Student: How does a small helical protein grip a surface that mixes bulky tryptophans and aliphatic side chains with charged arginines? That is the problem posed by this site on a DUF3263 domain-containing protein from Rhodococcus kyotonensis.

The target sequence is: MSGDAGEWVVVMVGDERRDCQRMDAEMTSADVDRAMVDYLLRWVNSGGGPAAEIVDRFGLSAWAFHRRVLEILDDRPDWAIGELGLSPVMLARMKAVAGRRVWLST

The starting minibinder, 71 residues long, is: SEDEKELLEFIRSLTYDNFGLFMAAMQDPDEEKGMREFVELAKEVGLPNPEETFKKFLKAFERRYKRIKNR

Structure prediction before any mutation:
Amino acid sequence: MSGDAGEWVVVMVGDERRDCQRMDAEMTSADVDRAMVDYLLRWVNSGGGPAAEIVDRFGLSAWAFHRRVLEILDDRPDWAIGELGLSPVMLARMKAVAGRRVWLST
Amino acid sequence: SEDEKELLEFIRSLTYDNFGLFMAAMQDPDEEKGMREFVELAKEVGLPNPEETFKKFLKAFERRYKRIKNR
Repeated sequence: MSGDAGEWVVVMVGDERRDCQRMDAEMTSADVDRAMVDYLLRWVNSGGGPAAEIVDRFGLSAWAFHRRVLEILDDRPDWAIGELGLSPVMLARMKAVAGRRVWLST
Repeated sequence: SEDEKELLEFIRSLTYDNFGLFMAAMQDPDEEKGMREFVELAKEVGLPNPEETFKKFLKAFERRYKRIKNR
């Protein structure tokens, strides 16, 4: 009676302060593309997102991230307008923001 | 290079709308049309000697573009 916790040993306690912000384990390429474009949209009025956060979230340098977003928007403008709801003006603005980050980065 | 540095400083000075116009001018397959587009942009932003500057910037643009593509 005195011990009803005889074998419950926790070996992996609470040291995993790792971020558990993993996306769904079956993320598709389209899900990743959407997440990247949504991120830049959040930062579009600031000239693009901070490099440290971009590395943290996407595993890409700021340069590679913005180049990839520019490529996505150039290749699939109808998807960006229809699926993401971007106006043509916002689409052009996002491409300019991403492009400028690519051209000014060393 | 000094020309590339001047190109980047110019890009840095542009509004986002004018950056879009600049990119369209530099990437125009018709170089004479691209020069005319650049001259109009240069008038708006007060850049002197636009025809000479276009030729210089186009060379620097092509070199930097190749480096961007090769990363």

Tutor: It has to cover greasy surface while leaving polar groups with partners. All the structures and binding outcomes we discuss are computed, not measured.

Student: What is p.Tyr16Glu/p.Arg64Glu/p.Ile68Lys likely to do to binding?

Tutor: It is predicted to diminish it. The binder's Tyr16 lies against target Ala96, Val97 and Arg100, whereas glutamate reaches only Val97. Glu64 loses arginine's hydrogen bonds to the target backbone, and Lys68 keeps only Trp103 of isoleucine's partners. The pose shifts, and any of these losses could matter.

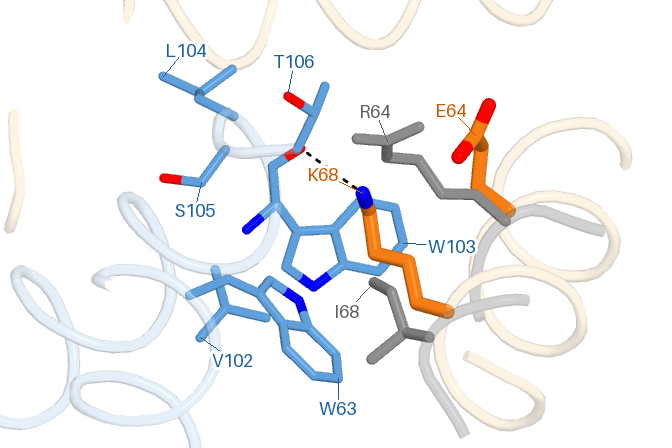
Binder mutations p.Arg64Glu/p.Ile68Lys near target Trp63, Trp103 and Ser105, with old side chains gray, new ones orange and target residues blue. The close-ups each come from a single predicted structure, whose polar contacts are dashed; a bond that most other predictions lack is treated as absent in the text.

Student: Might p.Arg12Glu/p.Phe19Asn/p.Arg71His be expected to bind more poorly?

Tutor: Yes, much poorer binding is expected, with no reliable pose. In the working design, binder Arg12 touches target Arg100 and Leu104, Phe19 covers Ala96, Gly99 and Arg100, and Arg71 meets Trp63. A small amide plausibly cannot replace that phenyl ring.

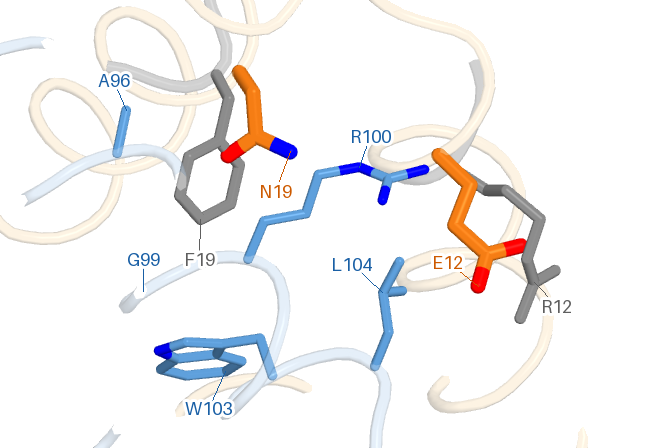
Mutations p.Arg12Glu/p.Phe19Asn overlaid on the earlier pose, by target Ala96, Arg100 and Leu104.

Student: Should I expect p.Tyr16Val/p.Ile68Leu to leave binding intact, or change it?

Tutor: Change it for the worse, by prediction. Binder Val16 reaches only target Ala96, and Leu68 loses Trp63 as the pose moves. Both remain hydrophobic, so reach and shape seem to count.

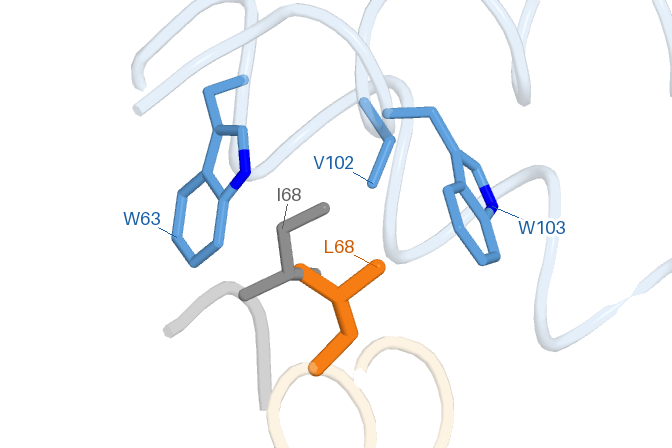
Mutation p.Ile68Leu beside target Trp63, Val102 and Trp103.

Student: Is p.Phe19Val/p.Lys69Arg predicted to give the target a stronger partner?

Tutor: No, a far weaker one is predicted, without a trustworthy pose. Binder Lys69 only grazes target Arg67 and the swap keeps its charge, so I suspect valine is too short to cover what Phe19 does.

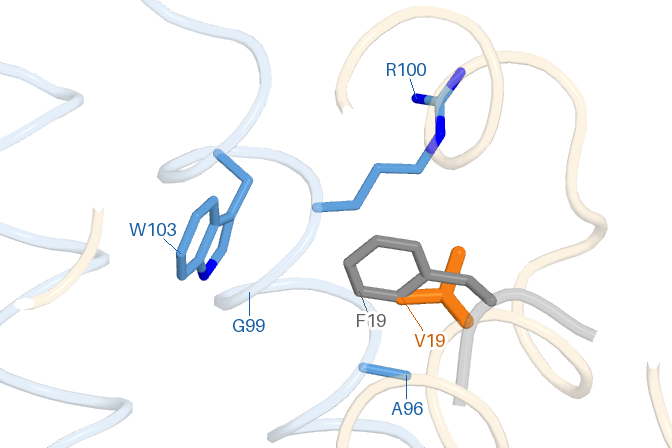
Mutation p.Phe19Val near target Ala96, Gly99 and Arg100.

Student: Would p.Ile11Tyr/p.Phe61Met/p.Ile68Arg be predicted to bind less well?

Tutor: Yes, far weaker binding is predicted, and no placement is convincing. All three original side chains, from binder helices 1 and 4, press on target Trp103. Changing them together may spoil the fit around its indole.

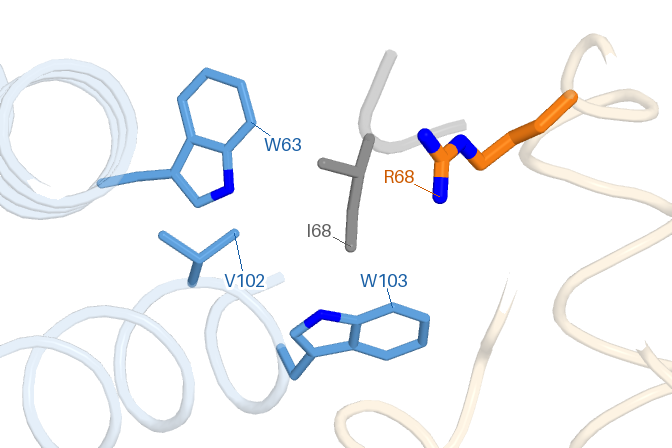
Mutation p.Ile68Arg superimposed on the earlier pose, near target Trp63, Val102 and Trp103.

Student: Does p.Phe19Trp/p.Arg64Leu loosen the binder's modelled hold?

Tutor: Yes, the modelled hold is greatly reduced, leaving the pose uncertain. Tryptophan may be too bulky at binder position 19, and leucine cannot make Arg64's hydrogen bonds to the backbone of target Trp103 and Ser105.

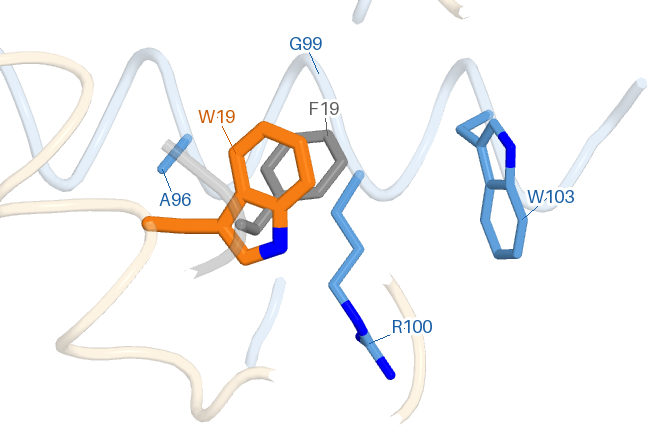
Mutation p.Phe19Trp by target Ala96, Gly99 and Arg100.

Student: What is the likely effect of p.Met23Gly/p.Phe61Tyr/p.Lys69Glu?

Tutor: Much weaker binding is predicted, with no dependable pose. Binder Met23 and Phe61 both contact target Trp103. Glycine removes one side chain and may loosen helix 2, while tyrosine adds a hydroxyl to a nonpolar contact.

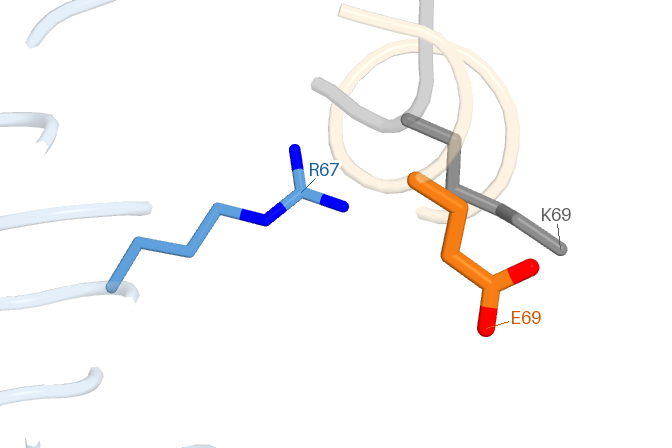
Mutation p.Lys69Glu near target Arg67.

Student: Might p.Arg12Ala/p.Phe19Tyr/p.Ile68Tyr be expected to bind more poorly?

Tutor: Yes, it is expected to bind far more poorly, and its placement is unresolved. Alanine gives up binder Arg12's reach over target Leu104, and both tyrosines add bulk and polarity at packed positions. The blame cannot be divided.

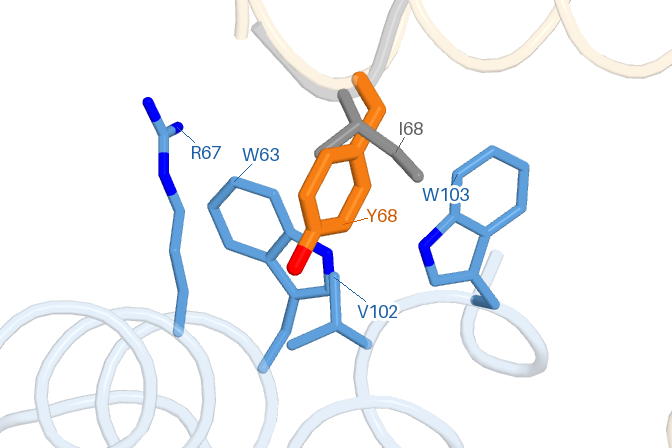
Mutation p.Ile68Tyr laid onto the earlier pose, among target Trp63, Arg67, Val102 and Trp103.

Student: Should I expect p.Tyr65Arg/p.Lys69Glu to leave binding intact?

Tutor: It is predicted to change it for the better, and this becomes the working design. Binder Arg65 rests on target Trp103 as tyrosine did, and Glu69, like lysine, merely brushes target Arg67. The pose shifts and binder Ile68 loses Trp63, so the contacts don't explain the gain. Friendlier charge near target Arg67 is one possibility.

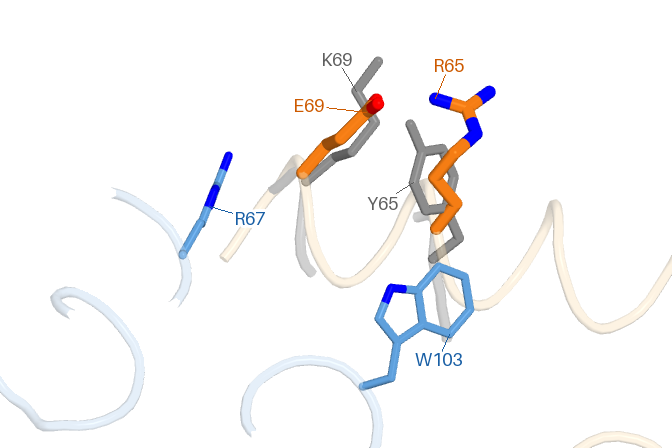
Mutations p.Tyr65Arg/p.Lys69Glu with target Arg67 and Trp103.

Student: Is p.Leu8Asn/p.Met35Arg/p.Arg64Val predicted to make a stronger partner?

Tutor: Yes, a stronger one is predicted, and all three mutations carry forward. Binder Asn8 keeps leucine's contact with target Leu104 and adds a hydrogen bond to Trp103. Val64 gives up arginine's hydrogen bonds but nestles against Trp103 and Thr106, while position 35 stays off the interface. In the shifted pose, binder Ile11 and Tyr16 gain contacts with target Arg100, though Arg65 leaves Trp103. No single mutation can claim the credit.

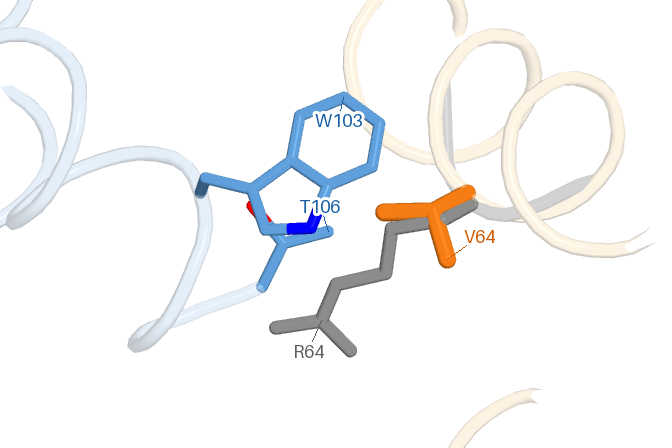
Mutation p.Arg64Val by target Trp103 and Thr106, with the old binder laid onto the new pose.

Student: Would weaker binding be expected from p.Thr15Ser/p.Tyr16Asp/p.Asp28Asn?

Tutor: Yes, much weaker binding is expected. Yet binder Asp16 trades tyrosine's Val97 contact for salt bridges with target Arg93 and Arg100, and Ser15 gains a backbone hydrogen bond to Arg100. Position 28 has no lasting target contact either way. The contacts leave this drop unexplained.

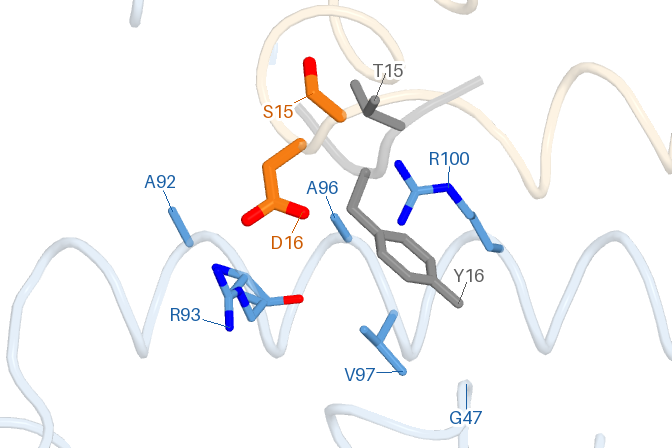
Mutations p.Thr15Ser/p.Tyr16Asp near target Arg93, Ala96, Val97 and Arg100.

Student: Does p.Met23Asp/p.Val64Met reduce the computed hold?

Tutor: Yes, sharply in the prediction, which finds no credible pose. Binder Met23 now touches target Trp8 and Trp103, probably a costly place to bury a carboxylate. Methionine may also overfill Val64's space.

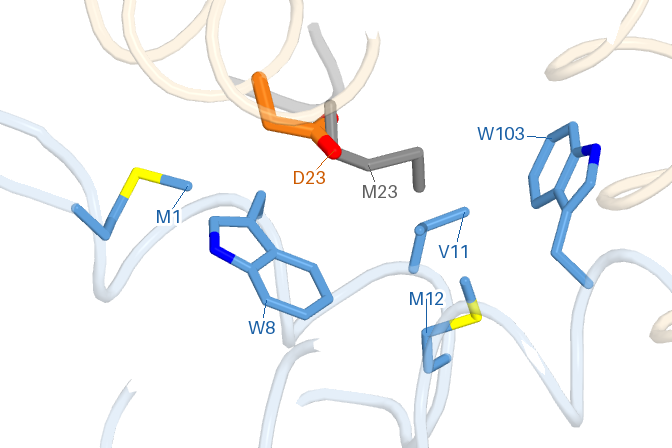
Mutation p.Met23Asp overlaid on the earlier pose, by target Trp8, Met12 and Trp103.

Student: What is p.Asn8Thr/p.Val64Asn likely to do?

Tutor: It is expected to diminish binding greatly, with the pose in doubt. Threonine may fall short of binder Asn8's hydrogen bond to target Trp103, and Asn64 puts a polar amide where valine offers a nonpolar surface.

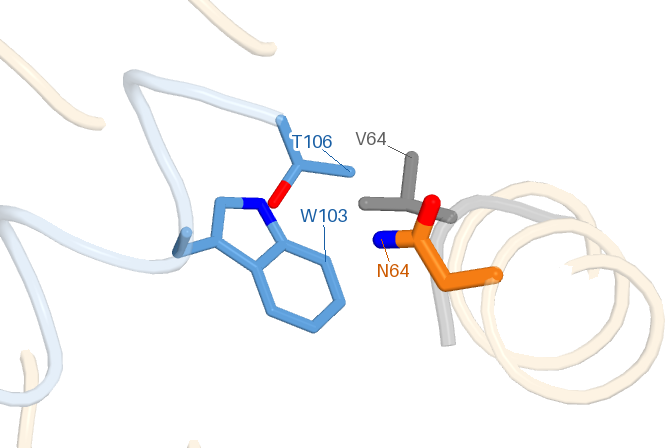
Mutation p.Val64Asn superimposed on the earlier pose, beside target Trp103 and Thr106.

Student: Might p.Thr15Ser/p.Tyr16Asp/p.Gly20Pro be expected to bind more poorly?

Tutor: No, it is predicted to bind far better, and it becomes the working design. Binder Asp16 again bridges target Arg93 and Arg100, and Leu14 and Ser15 make backbone hydrogen bonds to Arg100. Where glycine scarcely reaches target Trp8, Pro20 sits against Trp8 and Ala96, and it may stiffen the start of helix 2. The earlier candidate with this loop lacks Pro20 and also alters Asp28, so either difference could explain the reversal.

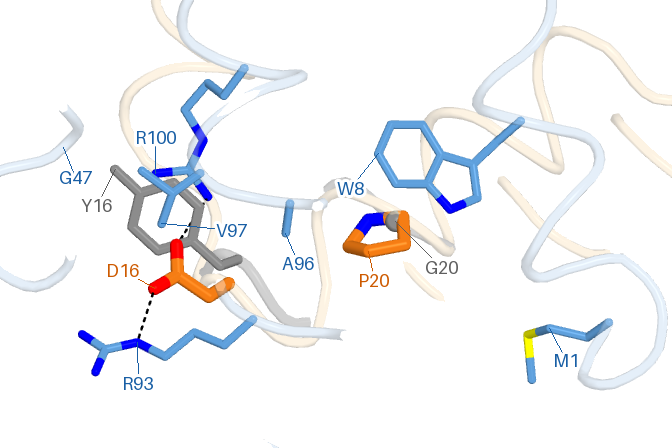
Mutations p.Tyr16Asp/p.Gly20Pro with target Trp8, Arg93, Ala96 and Arg100.

Student: Should I expect p.Phe19Trp/p.Phe61Leu/p.Arg71Met to change binding?

Tutor: Yes, much for the worse as modelled, with no secure pose. Binder Phe19 is now also flanked by target Trp8 and Met12, so a larger ring may not fit. Leu61 removes an aromatic neighbour of target Trp103, and Met71 lacks the guanidinium of an arginine that hydrogen-bonds to the Ser105 backbone.

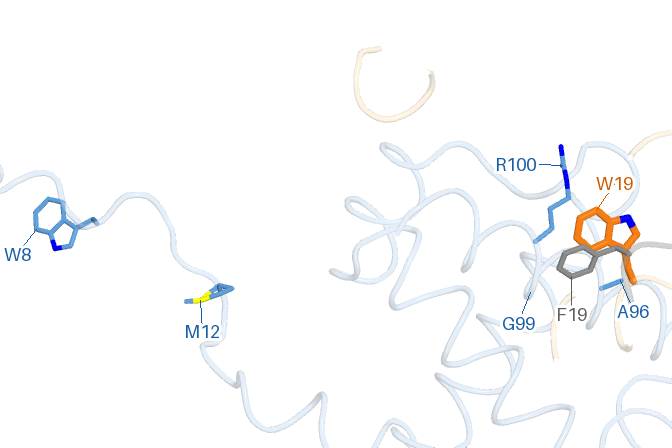
Mutation p.Phe19Trp among target Trp8, Met12, Ala96, Gly99 and Arg100.

Student: Is p.Asp28Gln/p.Arg67Val expected to give the target a stronger partner?

Tutor: No, a far weaker one is predicted, lacking a reliable pose. Binder Asp28 has no steady target contact, and binder Arg67 only skims target Thr106, so contacts offer no explanation. These residues might support the binder's own fold.

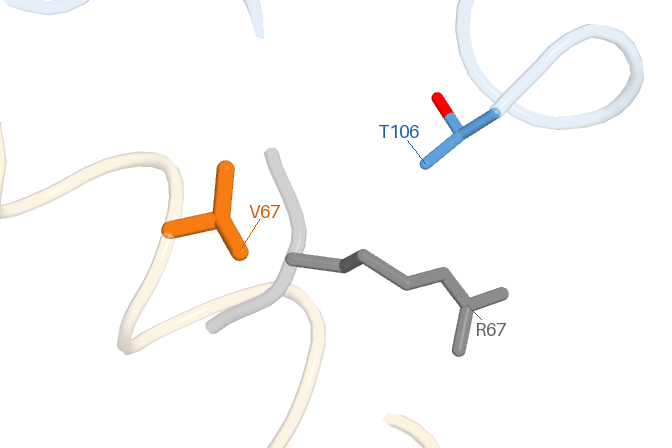
Mutation p.Arg67Val laid onto the earlier pose, near target Thr106.

Student: Which design comes out best overall?

Tutor: The one carrying p.Leu8Asn/p.Thr15Ser/p.Tyr16Asp/p.Gly20Pro/p.Met35Arg/p.Arg64Val/p.Tyr65Arg/p.Lys69Glu. It has a confidently modelled interface and is predicted to bind far better than the start.

Its sequence is: SEDEKELNEFIRSLSDDNFPLFMAAMQDPDEEKGRREFVELAKEVGLPNPEETFKKFLKAFERVRKRIENR

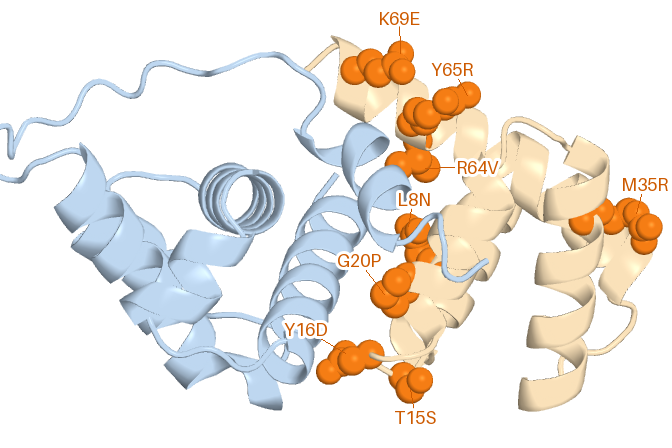
The whole final complex, with the target pale blue, the binder pale orange and side chains that differ from the start as orange spheres.

Student: So what does this target want from a binder?

Tutor: The predictions favor a close nonpolar fit around target Trp103, from binder Ile11, Met23, Phe61, Val64 and Ile68, with Asn8 adding a hydrogen bond. They favor Phe19 and Pro20 against target Trp8 and Ala96. Target Arg93 and Arg100 suit a short acid at binder position 16, with backbone hydrogen bonds to Arg100 nearby, though that loop gains only in the candidate with both Pro20 and Asp28.

Every candidate changes more than one residue, so the cautions are inferences. The predictions argue against replacing binder Phe19 with anything tried, smaller or larger, against charge or extra bulk in place of Ile68, and against disturbing Met23 or Phe61. They also favor keeping Asp28, even though it makes no steady contact with the target.